# Fitting a minibinder to a glycine-rich face of a restriction endonuclease

How does a binder grip a surface that offers few side chains to hold? On this restriction endonuclease from Pseudomonadota, the site was a largely helical patch where glycines lay among hydrophobic, polar and charged residues, so shape and chemistry had to be matched together. All structures and binding effects described here came from computation, not experiment.

Target sequence: MTTHENTRSRRSDILAHHRSSQRAAISTPQQLPARRPSGHGYETPAALAATESAITPEEQIDAAHAILTSALRADLLTRILEQTPTFFERVIVDLLVAMGYGGSHENAAMRLGKSGDGGIDGIVDEDRLGLDRIYIQAKRYAKHVPVGRPEIQGFVGSLVGLGATKGVFVTTSTFSAPAIEFVRGLQQRVILIDGARLSELMVEFGVGVRSSRIVEVKRLDEDFFSEDN

Starting minibinder, 79 residues: SALREFIREPRESIETARRIRRMAERARRRGGRRGRRIYEQLIRVLELIKEDIMDYPMEVLIRETGLSEEEIREALRRL

Two binder helices faced the site. Each round tested one or more swaps against the template, meaning the best design so far, and swaps were carried forward only if the variant ranked higher.

## Helix 2 and the contacts around target V160 and Q153

In round 1, binder L42→V ranked far lower. The leucine, on helix 2, had rested against target G157 and V160, whereas the valine variant could not be placed reliably. A shorter side chain probably could not reach across the space beside the glycine.

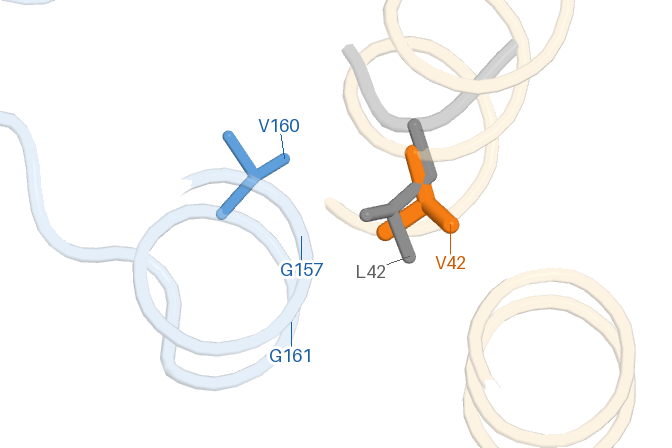
Binder L42→V beside target G157, V160 and G161, with the old side chain gray, the new one orange and target residues blue. These views use one predicted model apiece and draw its polar contacts as dashes; the description keeps to bonds found in a majority of the models.

Round 2 tried L48→Q, also on helix 2, and the predicted effect was negative. L48 had only grazed target F182, G185 and L186, yet with glutamine the binding arrangement became uncertain. A polar amide may have suited this nonpolar patch poorly.

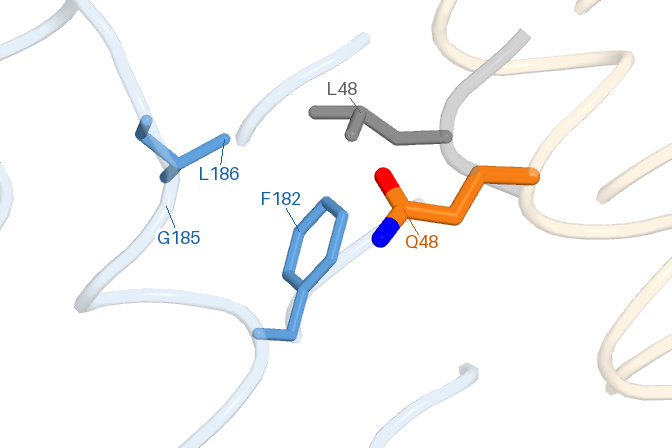
Binder L48→Q near target F182, G185 and L186.

S13→G, on helix 1, gave a much poorer predicted binder in round 3. The serine had hydrogen-bonded to target Q153, and no dependable complex emerged without it. Glycine lacks the hydroxyl and tends to loosen helices, either of which could have mattered.

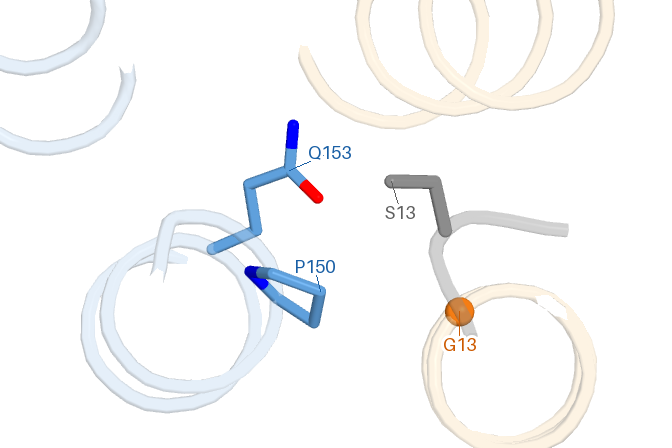
Binder S13→G near target P150 and Q153.

In round 4, Q41→E on helix 2 ranked higher and entered the template. Glutamine had leaned on target V160, while glutamate made only light contact with V160 and Q188. These contacts did not explain the gain.

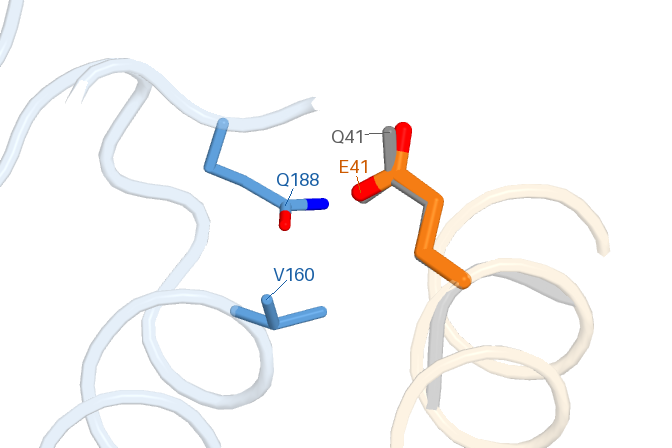
Binder Q41→E beside target V160 and Q188.

## Along the target helix from R149 to G161

Round 5 combined E5→L, E9→D, R34→A and D52→Q, with a strongly negative predicted effect. In the template, binder E9 and D52 both formed salt bridges with target R149, and D52 also hydrogen-bonded to Q153. Binder E5 had no steady partner, and R34 sat near the like charge of target R133. The variant had no trustworthy placement. Shortening one acid and neutralizing the other may have loosened the hold on R149, though no swap was isolated.

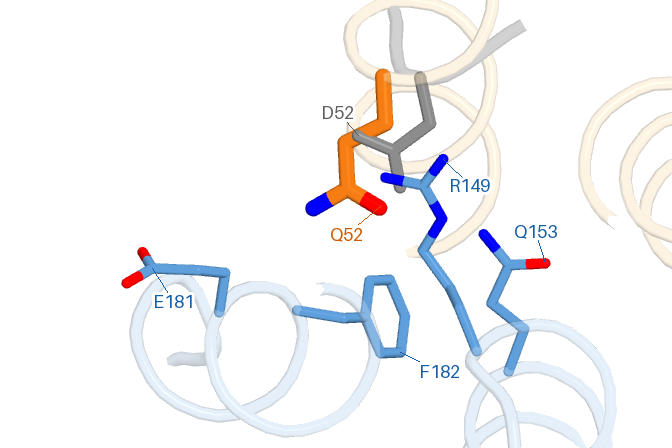
Binder D52→Q among target R149, Q153, E181 and F182.

L42→F, in round 6, was predicted to weaken binding greatly. Leucine's fit against target G157 and V160 gave way to an ill-defined complex. Since both smaller valine and bulkier phenylalanine fared badly, this position seemed to need leucine's shape as well as its hydrophobicity.

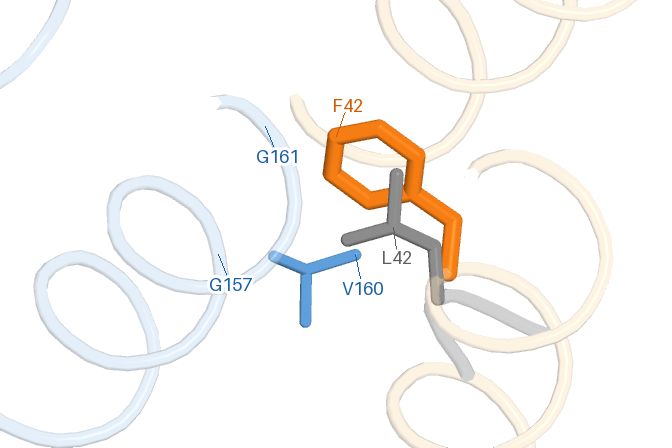
Binder L42→F beside target G157, V160 and G161.

Round 7 made the helix 1 swap E12→D, which ranked far lower. Glutamate had lain against target P150, and the aspartate variant found no clear position. The charge was unchanged, so the loss may have reflected aspartate's shorter reach or its lower tendency to form helices.

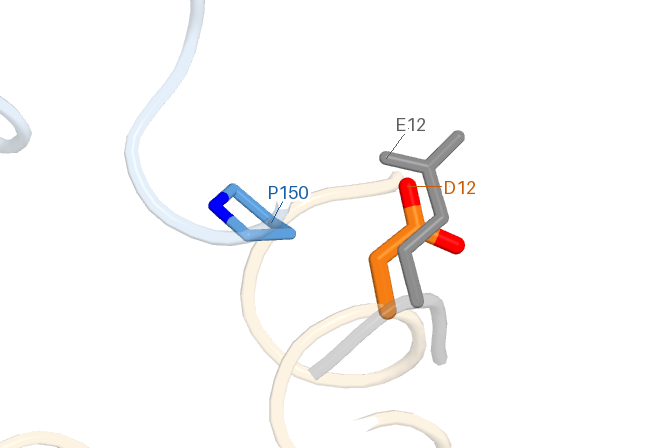
Binder E12→D next to target P150.

With I38→L on helix 2, round 8 produced a much poorer predicted binder. Isoleucine had just brushed target V160 and G161, and its isomer left the docking uncertain. Branching may have mattered, but such light contacts did not account for so large a drop.

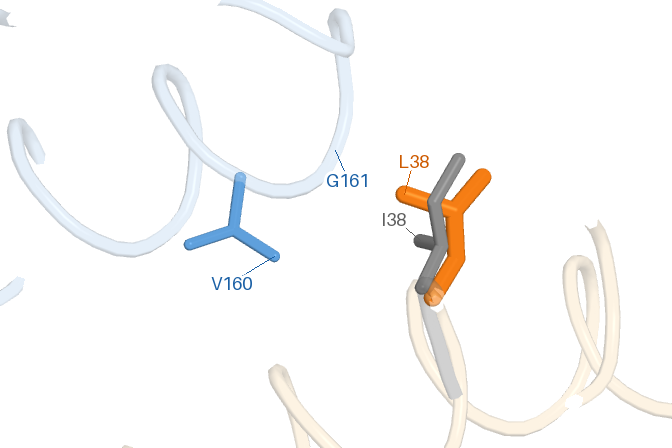
Binder I38→L near target V160 and G161.

Round 9 brought S13→H, M23→S, I38→L and Y56→D together and ranked far lower. Binder S13 had bonded to target Q153 and M23 had covered G157, while I38 skimmed V160 and G161 and Y56 lay at the edge of R149. The new contacts could not be assigned reliably. I38→L had already been costly alone, so the part played by the other swaps remained unknown.

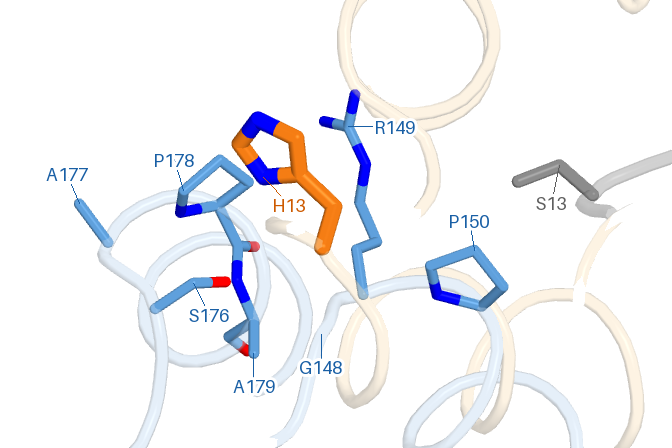
Binder S13→H, laid onto the earlier design's pose, near target R149, P150 and P178.

## The patches around target P150 and F182

The predicted effect of E9→R in round 10 was strongly negative. On helix 1, E9 had paired with target R149 and touched P150, but arginine yielded no convincing complex. Reversing the charge plausibly turned attraction into repulsion.

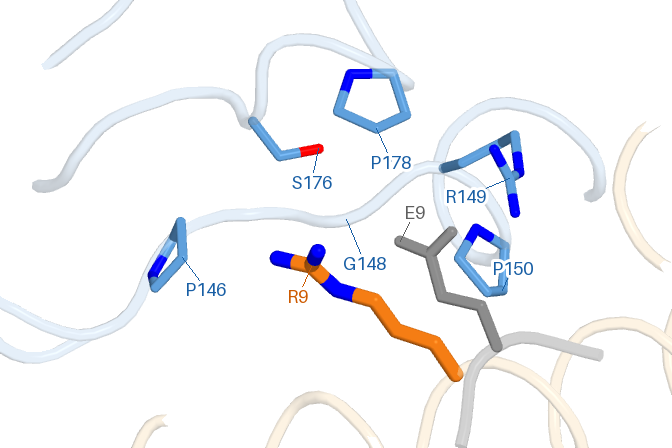
Binder E9→R near target R149, P150 and P178.

In round 11, L48→W ranked far lower. Leucine's glancing contact with target F182, G185 and L186 was replaced by an unresolved arrangement. Tryptophan was perhaps too large, and together with the glutamine result this suggested a preference for a medium-sized nonpolar side chain.

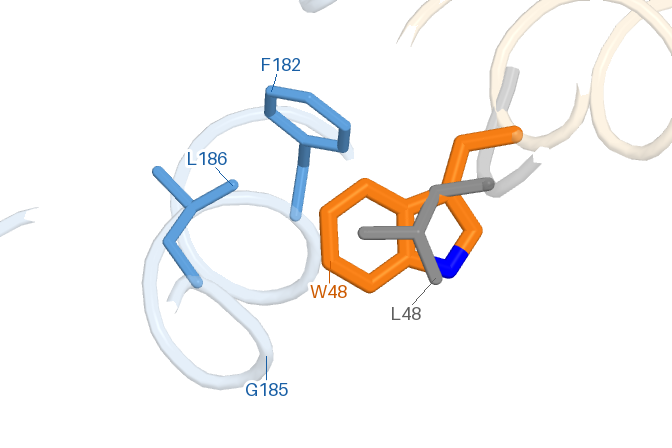
Binder L48→W near target F182, G185 and L186.

Round 12 tested E9→Y, which was predicted to weaken binding sharply. Tyrosine could not reproduce the salt bridge to target R149, and the binder's position was again doubtful. Both replacements for E9 had removed a negative charge and added bulk, so either could have been the cause.

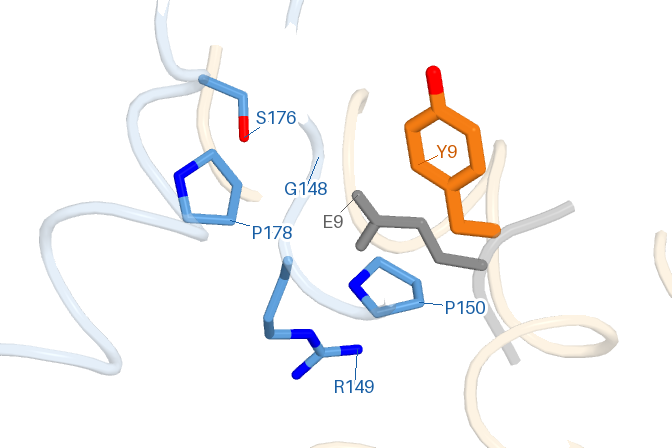
Binder E9→Y near target R149, P150 and P178.

E5→D, V45→D and Y56→E made a far poorer predicted binder in round 13. Binder V45, on helix 2, had sat against target V156, while Y56 lay beside R149 and E5 had no lasting contact. No reliable complex was obtained. Burying a carboxylate beside V156 was a likely penalty, although it was not tested alone.

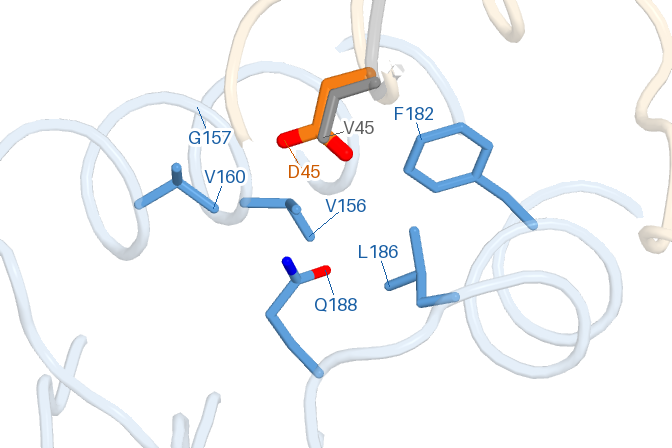
Binder V45→D, laid onto the earlier design's pose, near target V156, V160 and F182.

## The binder's outer loop and the middle of the interface

In round 14, L3→S had a positive predicted effect and joined E41 in the template. Neither leucine nor serine at this loop position made steady contact with the target, so the interface offered no explanation.

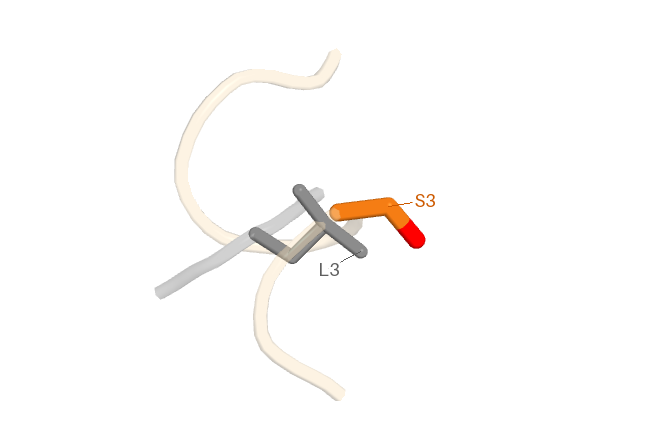
Binder L3→S, with no target residue close enough to be drawn.

Round 15 combined T16→N, E41→Q and V45→L, ranked higher and became the template. On helix 1, T16 had rested on target Q153; asparagine kept that contact and added hydrogen bonds to Q153 and the backbone of P150. The longer L45 retained target V156 and also reached F182. Position 41 reverted to glutamine, still in light contact with target V160 and Q188.

Elsewhere, binder R19 gained hydrogen bonds to target S158 and the G154 backbone. Binder L42 lost its contact with G157, and target R149 lost its salt bridge to E9 and its hydrogen bond to Y56. The new bonds and fuller hydrophobic packing may have outweighed these losses, but no single swap could be credited.

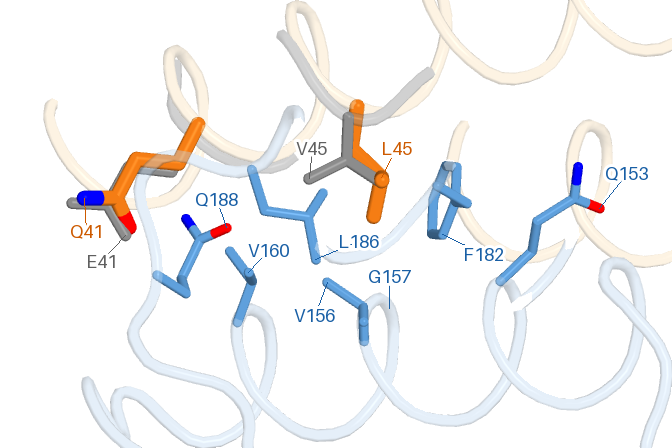
Binder V45→L and E41→Q near target V156, V160, F182 and Q188.

## The charged edge at target R149 and E181

Round 16 introduced R11→E, D55→R and R63→E, and the variant ranked far lower. On helix 2, D55 had only grazed target R149. Arginine there formed a salt bridge with target E181 but also brought its positive charge close to R149. Binder positions 11 and 63 had no steady target contact before or after, and F6 lost its contact with target P146. Repulsion may have offset the new bridge, or the charge reversals may have disturbed the binder itself.

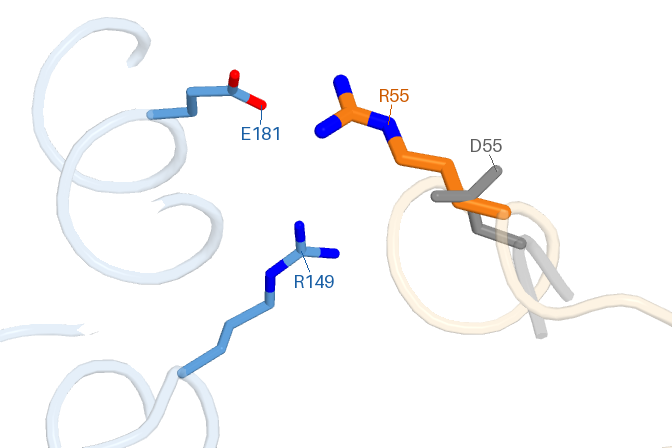
Binder D55→R near target R149 and E181.

Round 17 introduced R11→E, D52→S, D55→R and P57→N, which were predicted to strengthen binding and were all kept. Binder S52 gave up aspartate's salt bridge but hydrogen-bonded to target R149 and Q153. R55 again paired with target E181, now without the close approach to R149. N57 hydrogen-bonded to R149 where proline had made no steady contact, and position 11 still had no target partner.

Binder S13 also gained a hydrogen bond to target R149, Y56 settled against that arginine, and L48 closed onto target F182. The hydrogen bonds from binder N16 to Q153 and from R19 to S158 disappeared, as did the like-charge encounter between binder R34 and target R133. Since R11→E and D55→R also appeared in round 16, the difference lay in adding D52→S and P57→N, omitting R63→E, or some combination. A new salt bridge alone was a poor guide to the outcome.

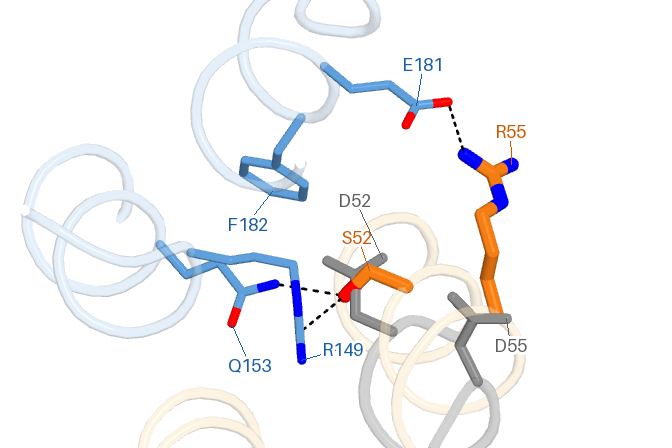
Binder D52→S and D55→R among target R149, Q153, E181 and F182.

## The interface as a whole

The round 17 design was the best overall, ranking far higher than the start, with a confidently predicted interface. It carried L3→S, R11→E, T16→N, V45→L, D52→S, D55→R and P57→N.

Final sequence: SASREFIREPEESIENARRIRRMAERARRRGGRRGRRIYEQLIRLLELIKESIMRYNMEVLIRETGLSEEEIREALRRL

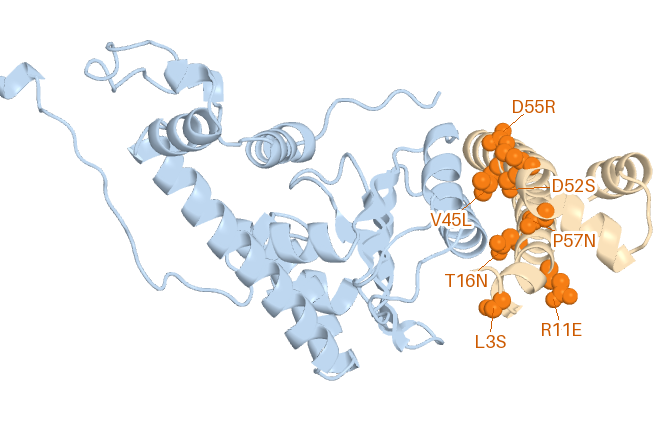
The whole final complex, with the target pale blue, the binder pale orange and side chains that differ from the start as orange spheres.

The predictions favored a closely fitted aliphatic face on the binder: I20 over target G157, I38 by G163, L42 on V160, L45 across V156 and F182, and L48 and I49 against F182. Beside it they favored a polar network, with binder S13 and S52 bonding to target R149 and Q153, N57 bonding to R149, and N16 and R19 reaching the backbone of P150 and G154. Glutamate was preferred at binder position 9, paired once more with target R149 in the final complex, and at position 12 against P150. Binder R55 opposite target E181 was favored only in the round 17 combination.

The predictions argued against smaller or aromatic replacements for binder L42, polar or bulky ones for L48, glycine at 13, loss of the acid at 9 and, less certainly, a charge at 45. Even the conservative swaps E12→D and I38→L were strongly disfavored, suggesting that this target wanted the length and branching of a side chain matched as closely as its chemistry.